Substitutions in a minibinder against a phage protein

The target is a phage protein from Gammaproteobacteria.

Target sequence: MTEFWVIDTKVKVSPESSYEQDGSEWYYGRSVVPARSVEEAIQLLSRSLKAKHVYIENILAVINYDHQNWNSVDDEQYKTTESYEKSKEKNDVVTAVLASGLYLEAE

Starting binder sequence: SSSSLVQVQVEKDKDSNELFVTVVPGEGFDADAVIEVIISLLKFFNMTRASVFFQEEVSEEDRDKIVDAVKKFLESQ

The predicted pose of the binder on its target:
């Protein structure tokens, strides 16, 4: 049975990546992953990010999408519901936006 | 097939090859889900040791279940 996993990551972005970069050492992302288990979800996420030259340094949260109410911050800042709908439509990993560690640390 | 909120904070120590995990309970906390996440992280990061920490809201029963399962996994490696 496929579930949708919301996974927050701390990542390293290689210079080869097409993701926008501002010189930060670390970036932070939220992804939605369709998978049958959390182990599979992590492997699929890693593969998807690696193909984009993004490498997981740490996993900060793992959440089952259907078992939580998503508030306006989750949708405004993290695009969680939008990413879930895209992930469900595509049956694929969706990673919204990689936030720069420099911006997060400055706050 | 349990579906739960699991928040973990992970630190890796290269010298000891140890994963430090802090379990943060949330809505729908389920010890079995936490165990699956921790073991998946140990496999993914290829760690041979683990230290698990809990916020105070986690029951002793759940703490024991999680620690025992992680210990058993590491001993089987």
């Amino acid at each position: 049975m496929t579930e949708f996993w919301v996974i927050d990551t701390k990542v390293k972005v290689s210079p080869e990546s097409s993701y926008e970069q501002d010189g930060s050492e670390w970036y932070y992302g939220r992804s939605v992953v369709p998978a049958r288990s959390v182990e599979e979800a992590i492997q699929l996420l890693s593969r998807s990010l690696k193909a984009k030259h993004v490498y997981i340094e740490n996993i900060l949260a793992v959440i089952n999408y259907d078992h939580q109410n998503w508030n306006s911050v989750d949708d405004e800042q993290y695009k969680t519901t939008e990413s879930y709908e895209k992930s469900k439509e595509k049956n694929d990993v969706v990673t919204a936006v990689l936030a720069s560690g420099l911006y997060l640390e400055a706050e | 097939s349990s579906s739960s909120l699991v928040q973990v904070q992970v630190e890796k120590d290269k010298d000891s090859n140890e994963l430090f995990v802090t379990v943060v309970p949330g809505e729908g906390f389920d010890a079995d889900a936490v165990i699956e996440v921790i073991i998946s992280l140990l496999k993914f990061f290829n760690m041979t040791r683990a230290s698990v920490f809990f916020q105070e809201e986690v029951s002793e029963e759940d703490r024991d279940k999680i620690v025992d399962a992680v210990k058993k996994f590491l001993e089987s490696q």

All structures and changes in binding described here are computed predictions, unconfirmed by measurement.

Step 1 makes L41->A + K43->E in the binder's first helix, where L41 rests against target I59 and K43 forms a salt bridge with target E39. Here the pair is predicted to lower binding sharply, so the starting design remains the baseline, the best design so far. No reliable bound arrangement emerges. Alanine probably leaves a hydrophobic gap, while glutamate would face a like charge.

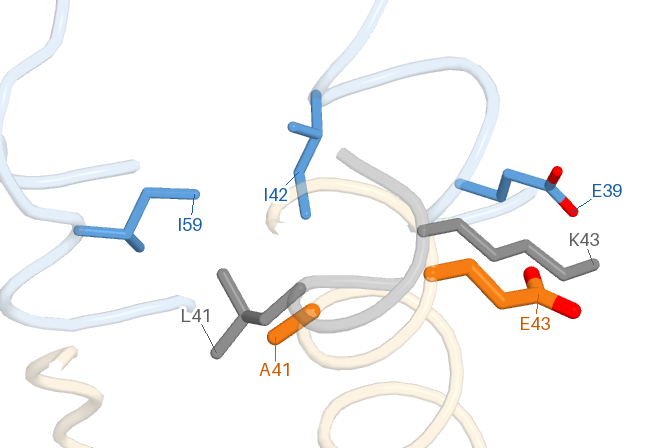
Binder L41->A + K43->E near target E39, I42 and I59, with old side chains gray, new ones orange and target residues blue. Dashes in these pictures mark polar contacts in a single prediction; the text counts only contacts that most of the models share.

Step 2 tries V8->Y + S40->Y. Binder V8, on the first strand, grazes target I59, L60 and A61, and S40, on the helix, lies against target E39. Should these substitutions be made, recognition of the target is expected to deteriorate greatly. The complex cannot be modelled with confidence, perhaps because one or both aromatic rings lack room.

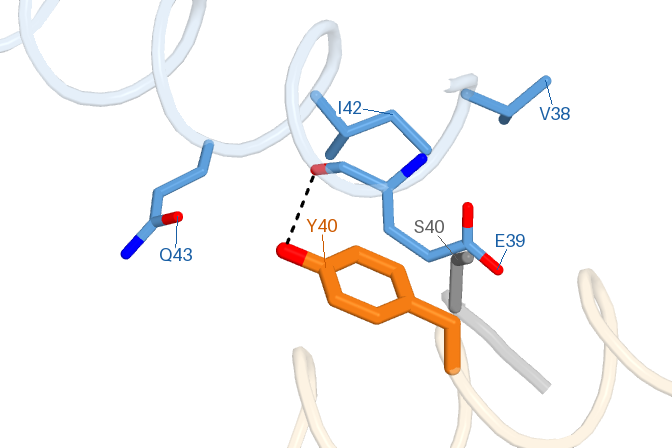
Binder S40->Y beside target V38, E39, I42 and Q43.

Step 3 is L5->V + V8->L. Binder L5 sits in the N-terminal loop against target I63, and V8 skims target I59 to A61. If both are made, the binder is predicted to bind about equally well, and the baseline stands. V5 still meets target I63, and L8 brushes target I59 and L60. Exchanging similar aliphatic side chains seems to matter little here.

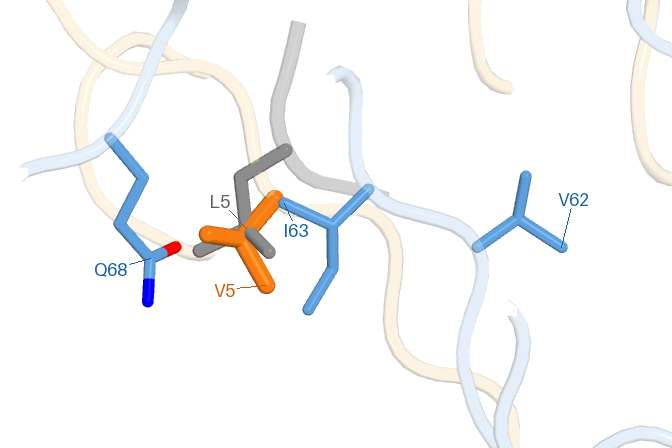
Binder L5->V with target V62, I63 and Q68.

Step 4 combines L41->K + F44->Y. Binder L41 contacts target I59, and F44, a helical turn away, nestles against target I42, S46 and I56. For this binder, the pair severely hinders predicted binding and is dropped. No convincing complex is found. Burying a charge or a hydroxyl on this mostly nonpolar surface is probably costly, since each must give up water.

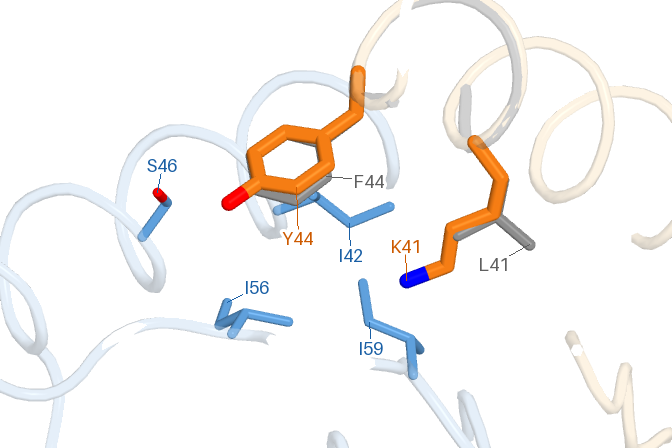
Binder L41->K + F44->Y, laid onto the earlier design's pose, with target I42, S46, I56 and I59.

Step 5 makes E36->K + L41->I, at helix positions that touch target V38 and I59 respectively. In summary, the prediction is a neutral change, and neither is kept. I41 preserves the contact with target I59, K36 only grazes target V38, and binder S4 and L5 gain backbone hydrogen bonds to target H67. Position 41 appears to tolerate another hydrophobic residue of the same size.

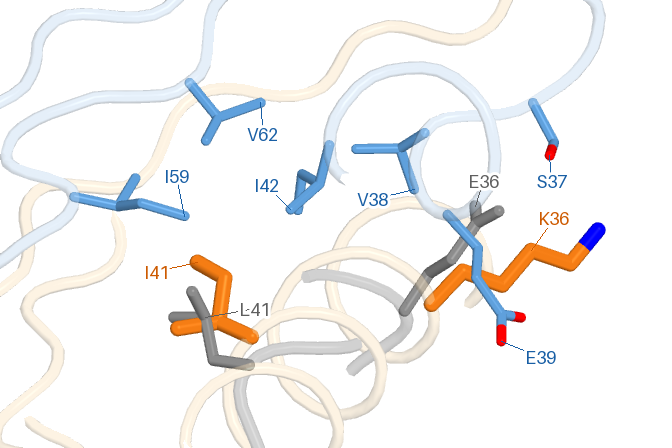
Binder E36->K + L41->I near target V38, E39, I42, I59 and V62.

Step 6 tries A33->K + L41->I. Binder A33, earlier in the helix, has no lasting target contact, while L41 meets target I59. Relative to the baseline, predicted binding improves, and both substitutions are carried forward. K33 forms a salt bridge with target E3 and lies against target W5, and I41 reaches target V62 as well as I59. Binder V6 and V8 now pair backbone to backbone with target N64 and V62, and binder Q7 meets target I63, although binder V10 loses its hydrogen bond to target N58. The new charge pair may help seat the strand, but K33 is never tested without I41.

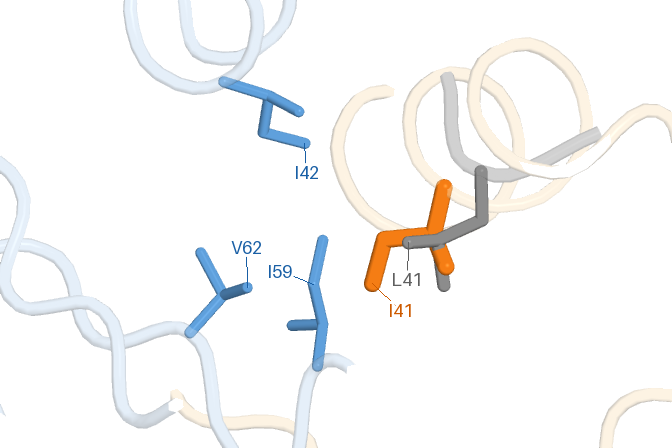
Binder L41->I among target I42, I59 and V62.

Step 7 is K12->M + F44->N. Binder K12, on the strand, makes a salt bridge and a hydrogen bond with target E57 and touches target N58. F44 covers target I42, S46, I56 and I59. Here the pair lowers computed binding steeply and is discarded. M12 holds on to target N58 but loses E57, and N44 retains only target I42. Losing both a charge pair and broad hydrophobic cover probably explains the drop.

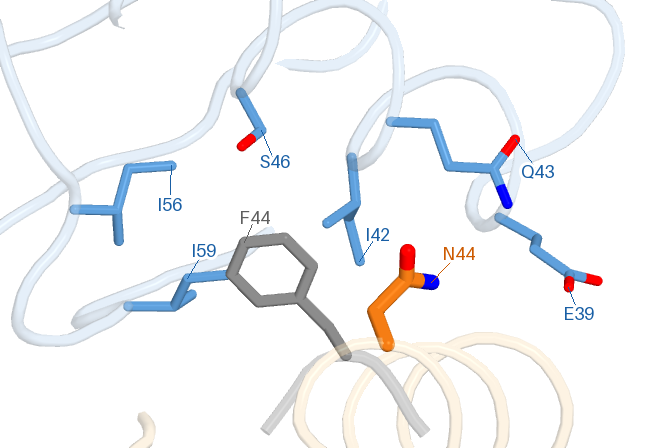
Binder F44->N facing target I42, S46, I56 and I59.

Step 8 makes E11->L + S40->D. Binder E11, on the strand, only brushes target N58, and S40 sits against target E39. Should these be made, recognition is predicted to deteriorate badly, so the baseline is unchanged. The binder finds no dependable placement. Repulsion between aspartate and target E39 is a plausible cause, though the leucine may contribute.

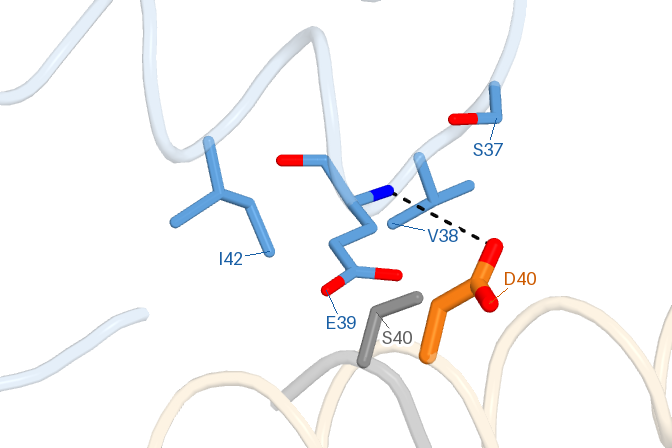
Binder S40->D beside target S37, V38, E39 and I42.

Step 9 tries V8->I + S40->R. Binder V8 shares a backbone hydrogen bond with target V62, and S40 touches target E39. If both are made, the binder is expected to bind far worse, and they are not retained. The bound structure is uncertain. Arginine would complement the charge of target E39, but added bulk at either position may hold the surfaces apart.

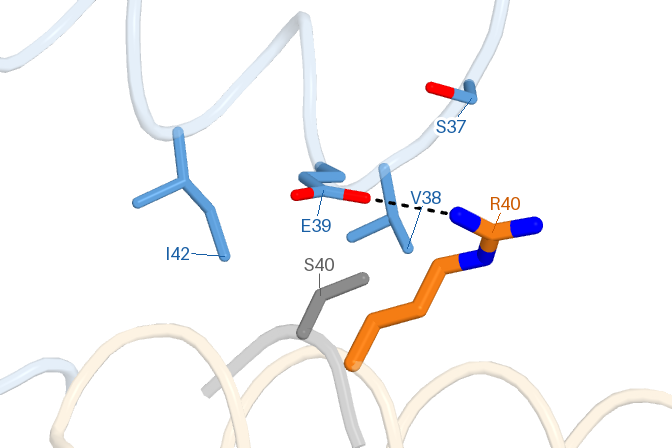
Binder S40->R beside target S37, V38, E39 and I42.

Step 10 combines S40->R + F45->S. Binder S40 meets target E39, while F45, on the same helix, spreads across target I56 to I59. For this binder, the pair greatly hinders modelled binding and is set aside. R40 forms a salt bridge with target E39 and touches target V38 and I42, but binder K43 loses its own bridge to E39, and S45 makes no steady contact. One salt bridge seems merely to replace another while an aromatic contact disappears.

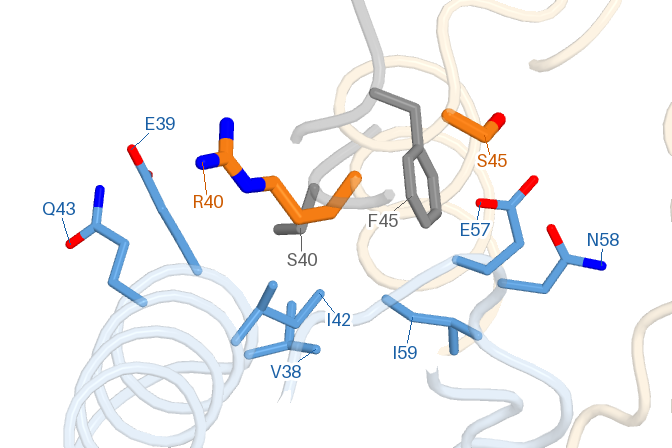
Binder S40->R + F45->S with target V38, E39, I42, E57, N58 and I59.

Step 11 is E27->I + F44->I. Binder E27, in a loop, grazes target N69, and F44 lies on the patch around target I42 and I56. The predicted result is a major setback, leaving the baseline in place. There is no trustworthy complex to inspect, but the shorter, branched isoleucine probably cannot span the surface that the ring covers.

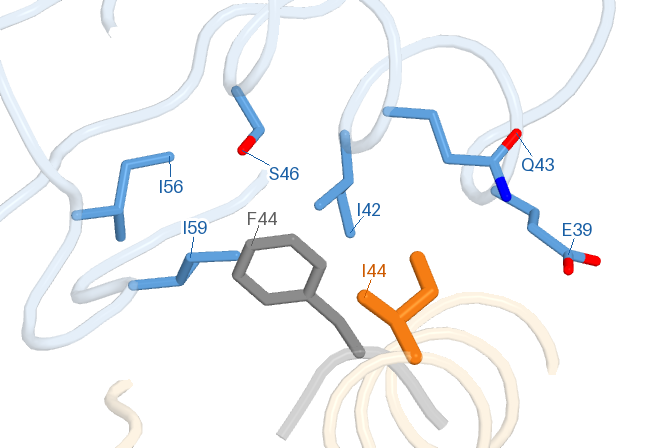
Binder F44->I facing target I42, S46, I56 and I59.

Step 12 makes V37->F + F44->M. On the binder helix, V37 fits against target W5, V38 and V62, and F44 against target I42, S46, I56 and I59. Relative to the baseline, predicted binding deteriorates sharply, and the pair is dropped. No clear binding mode emerges. Both replacements are hydrophobic, which suggests that shape also matters at one or both sites.

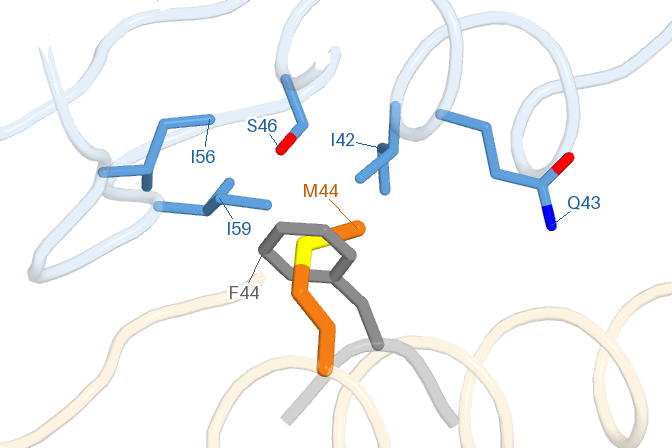
Binder F44->M with target I42, Q43, S46, I56 and I59.

Step 13 tries S3->N + S40->A. Binder S3, in the N-terminal loop, now has no steady partner, and S40 contacts target E39. Here the pair raises predicted binding and becomes part of the baseline. A40 lies against target V38 as well as E39, N3 lightly touches target D66 and N69, and binder V6 settles against target N64. Alanine is small, nonpolar and favors helices, which may suit this close approach, though the asparagine could share the credit.

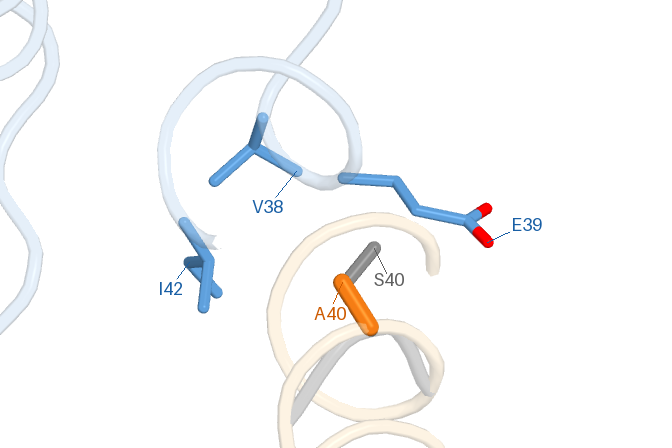
Binder S40->A beside target V38, E39 and I42.

Step 14 is E27->P + V37->A. Binder E27 skims target N69, and V37 touches target W5, V38 and V62. Should these be made, recognition is expected to deteriorate greatly, so the pair is rejected. A37 keeps only target V38, and P27 brushes target H67. The binder's N-terminal loop gains contacts with H67 too, but its V6 and V10 lose packing against target N64 and L60. Alanine probably underfills the hydrophobic site.

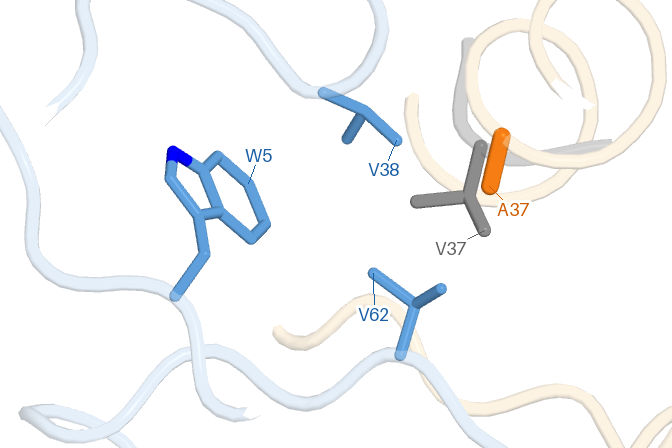
Binder V37->A among target W5, V38 and V62.

Step 15 makes L5->K + E27->P, at loop positions in slight contact with target N64 and N69 respectively. If both are made, the binder is predicted to bind better, and this becomes the baseline. K5 forms a salt bridge with target E3, P27 has no steady contact, and binder K12 loses its bridge to target E57. A second positive charge near E3 may help, as may a stiffer loop. That proline is tolerated here points toward V37->A as the trouble in step 14.

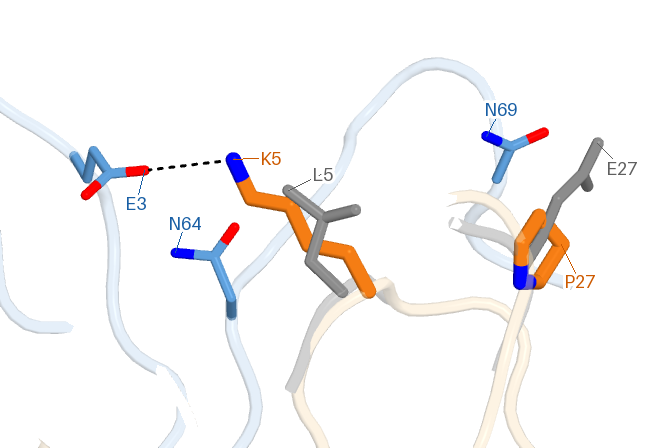
Binder L5->K + E27->P with target E3, N64 and N69.

Step 16 tries S4->P + V8->A. Binder S4, in the loop, hydrogen-bonds to the backbone of target N64, and V8 pairs with target V62. For this binder, the combination strongly hinders predicted binding and is not kept. A8 retains its backbone bond, but P4 only grazes target D66, binder V6 loses its pairing with target N64, and binder K5 loses its salt bridge. Proline may distort the approach to the strand, and alanine favors strands less than valine does.

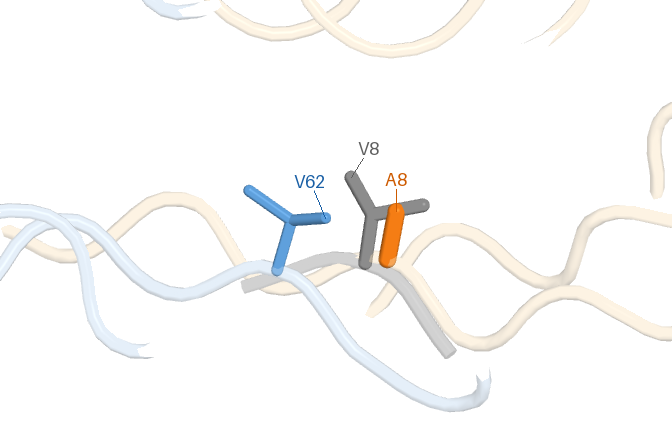
Binder V8->A next to target V62.

Step 17 is Q7->S + V8->L, on the binder strand, where Q7 rests on target I63 and V8 pairs with target V62. In sum, the computed outcome is a large setback, and the baseline holds. L8 keeps the backbone bond, while S7 scarcely reaches target V62 and I63. Binder K5 loses its bridge to target E3, although binder K12 regains one to target E57. Leucine was tolerated in step 3, so the shorter serine may be responsible, or position 8 may be more demanding now that it is paired.

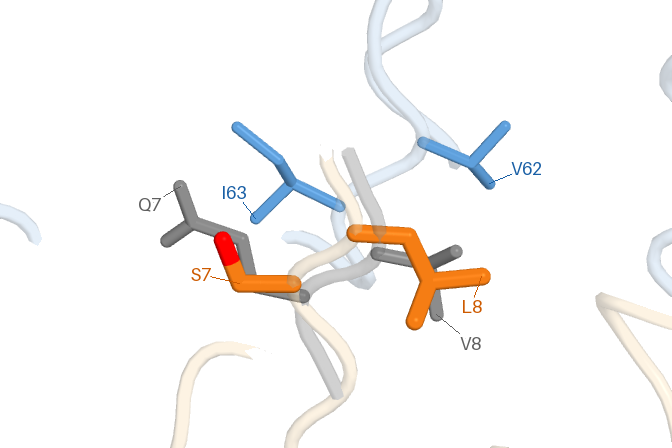
Binder Q7->S + V8->L alongside target V62 and I63.

Step 18 makes E36->T + F44->L. Binder E36 leans on target V38, and F44 covers target I42, S46, I56 and I59. Relative to the baseline, modelled binding deteriorates severely, and neither is adopted. L44 reaches only target I42, T36 just brushes target V38 and E39, and binder N3 and S4 lose their hydrogen bonds to the target. Leucine seems too small to replace the ring, though threonine may also unsettle the helix.

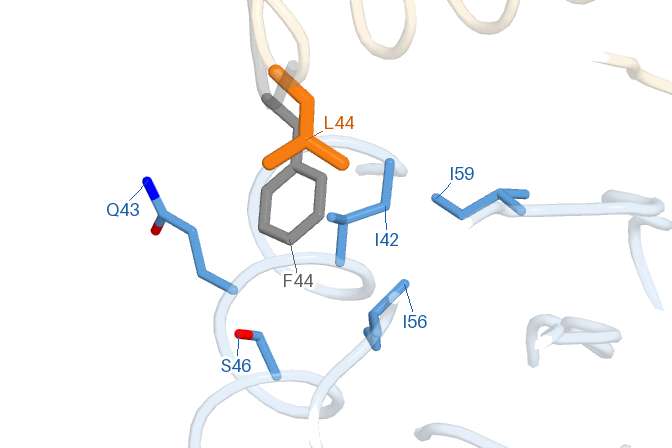
Binder F44->L facing target I42, S46, I56 and I59.

Step 19 tries V8->I + V37->F. Binder V8 pairs with target V62, and V37 contacts target W5, V38 and V62. Here the pair lowers predicted binding greatly and is discarded. F37 touches the same residues, but I8 loses the backbone bond and only skims target L60 and A61, while binder N3 and S4 lose their hydrogen bonds to the target. The extra bulk may wedge the strands apart.

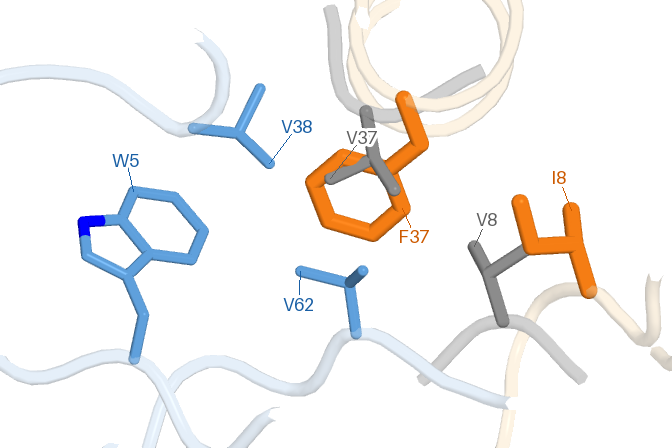
Binder V8->I + V37->F near target W5, V38 and V62.

The best design overall comes from step 15 and is predicted to bind far better than the start, with a confidently modelled interface. It carries S3->N + L5->K + E27->P + A33->K + S40->A + L41->I.

Final binder sequence: SSNSKVQVQVEKDKDSNELFVTVVPGPGFDADKVIEVIIAILKFFNMTRASVFFQEEVSEEDRDKIVDAVKKFLESQ

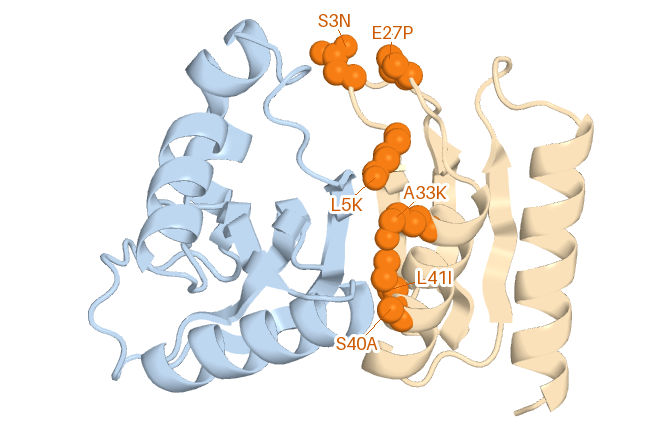
The final complex, with the target pale blue, the binder pale orange and side chains that differ from the start as orange spheres.

The predictions favor a binder that pairs a strand with the target and lays a closely fitting helix beside it. Binder V6, V8 and V10 bond to the backbone of target N64, V62 and L60, with binder Q7 resting on target I63. On the helix, they favor valine at 37, a small residue such as alanine at 40, isoleucine or leucine at 41, and phenylalanines at 44 and 45 to cover the region around target I42, I56 and I59. Around this core, binder lysines at 5 and 33 complement target E3, and one at 43 complements target E39.

The predictions disfavor replacing either phenylalanine, shrinking or enlarging binder position 37, putting bulk or charge at 40, putting alanine or lysine at 41, and disturbing the paired strand or the loop contacts leading into it. Because every step changes two residues, these preferences for single positions remain inferences.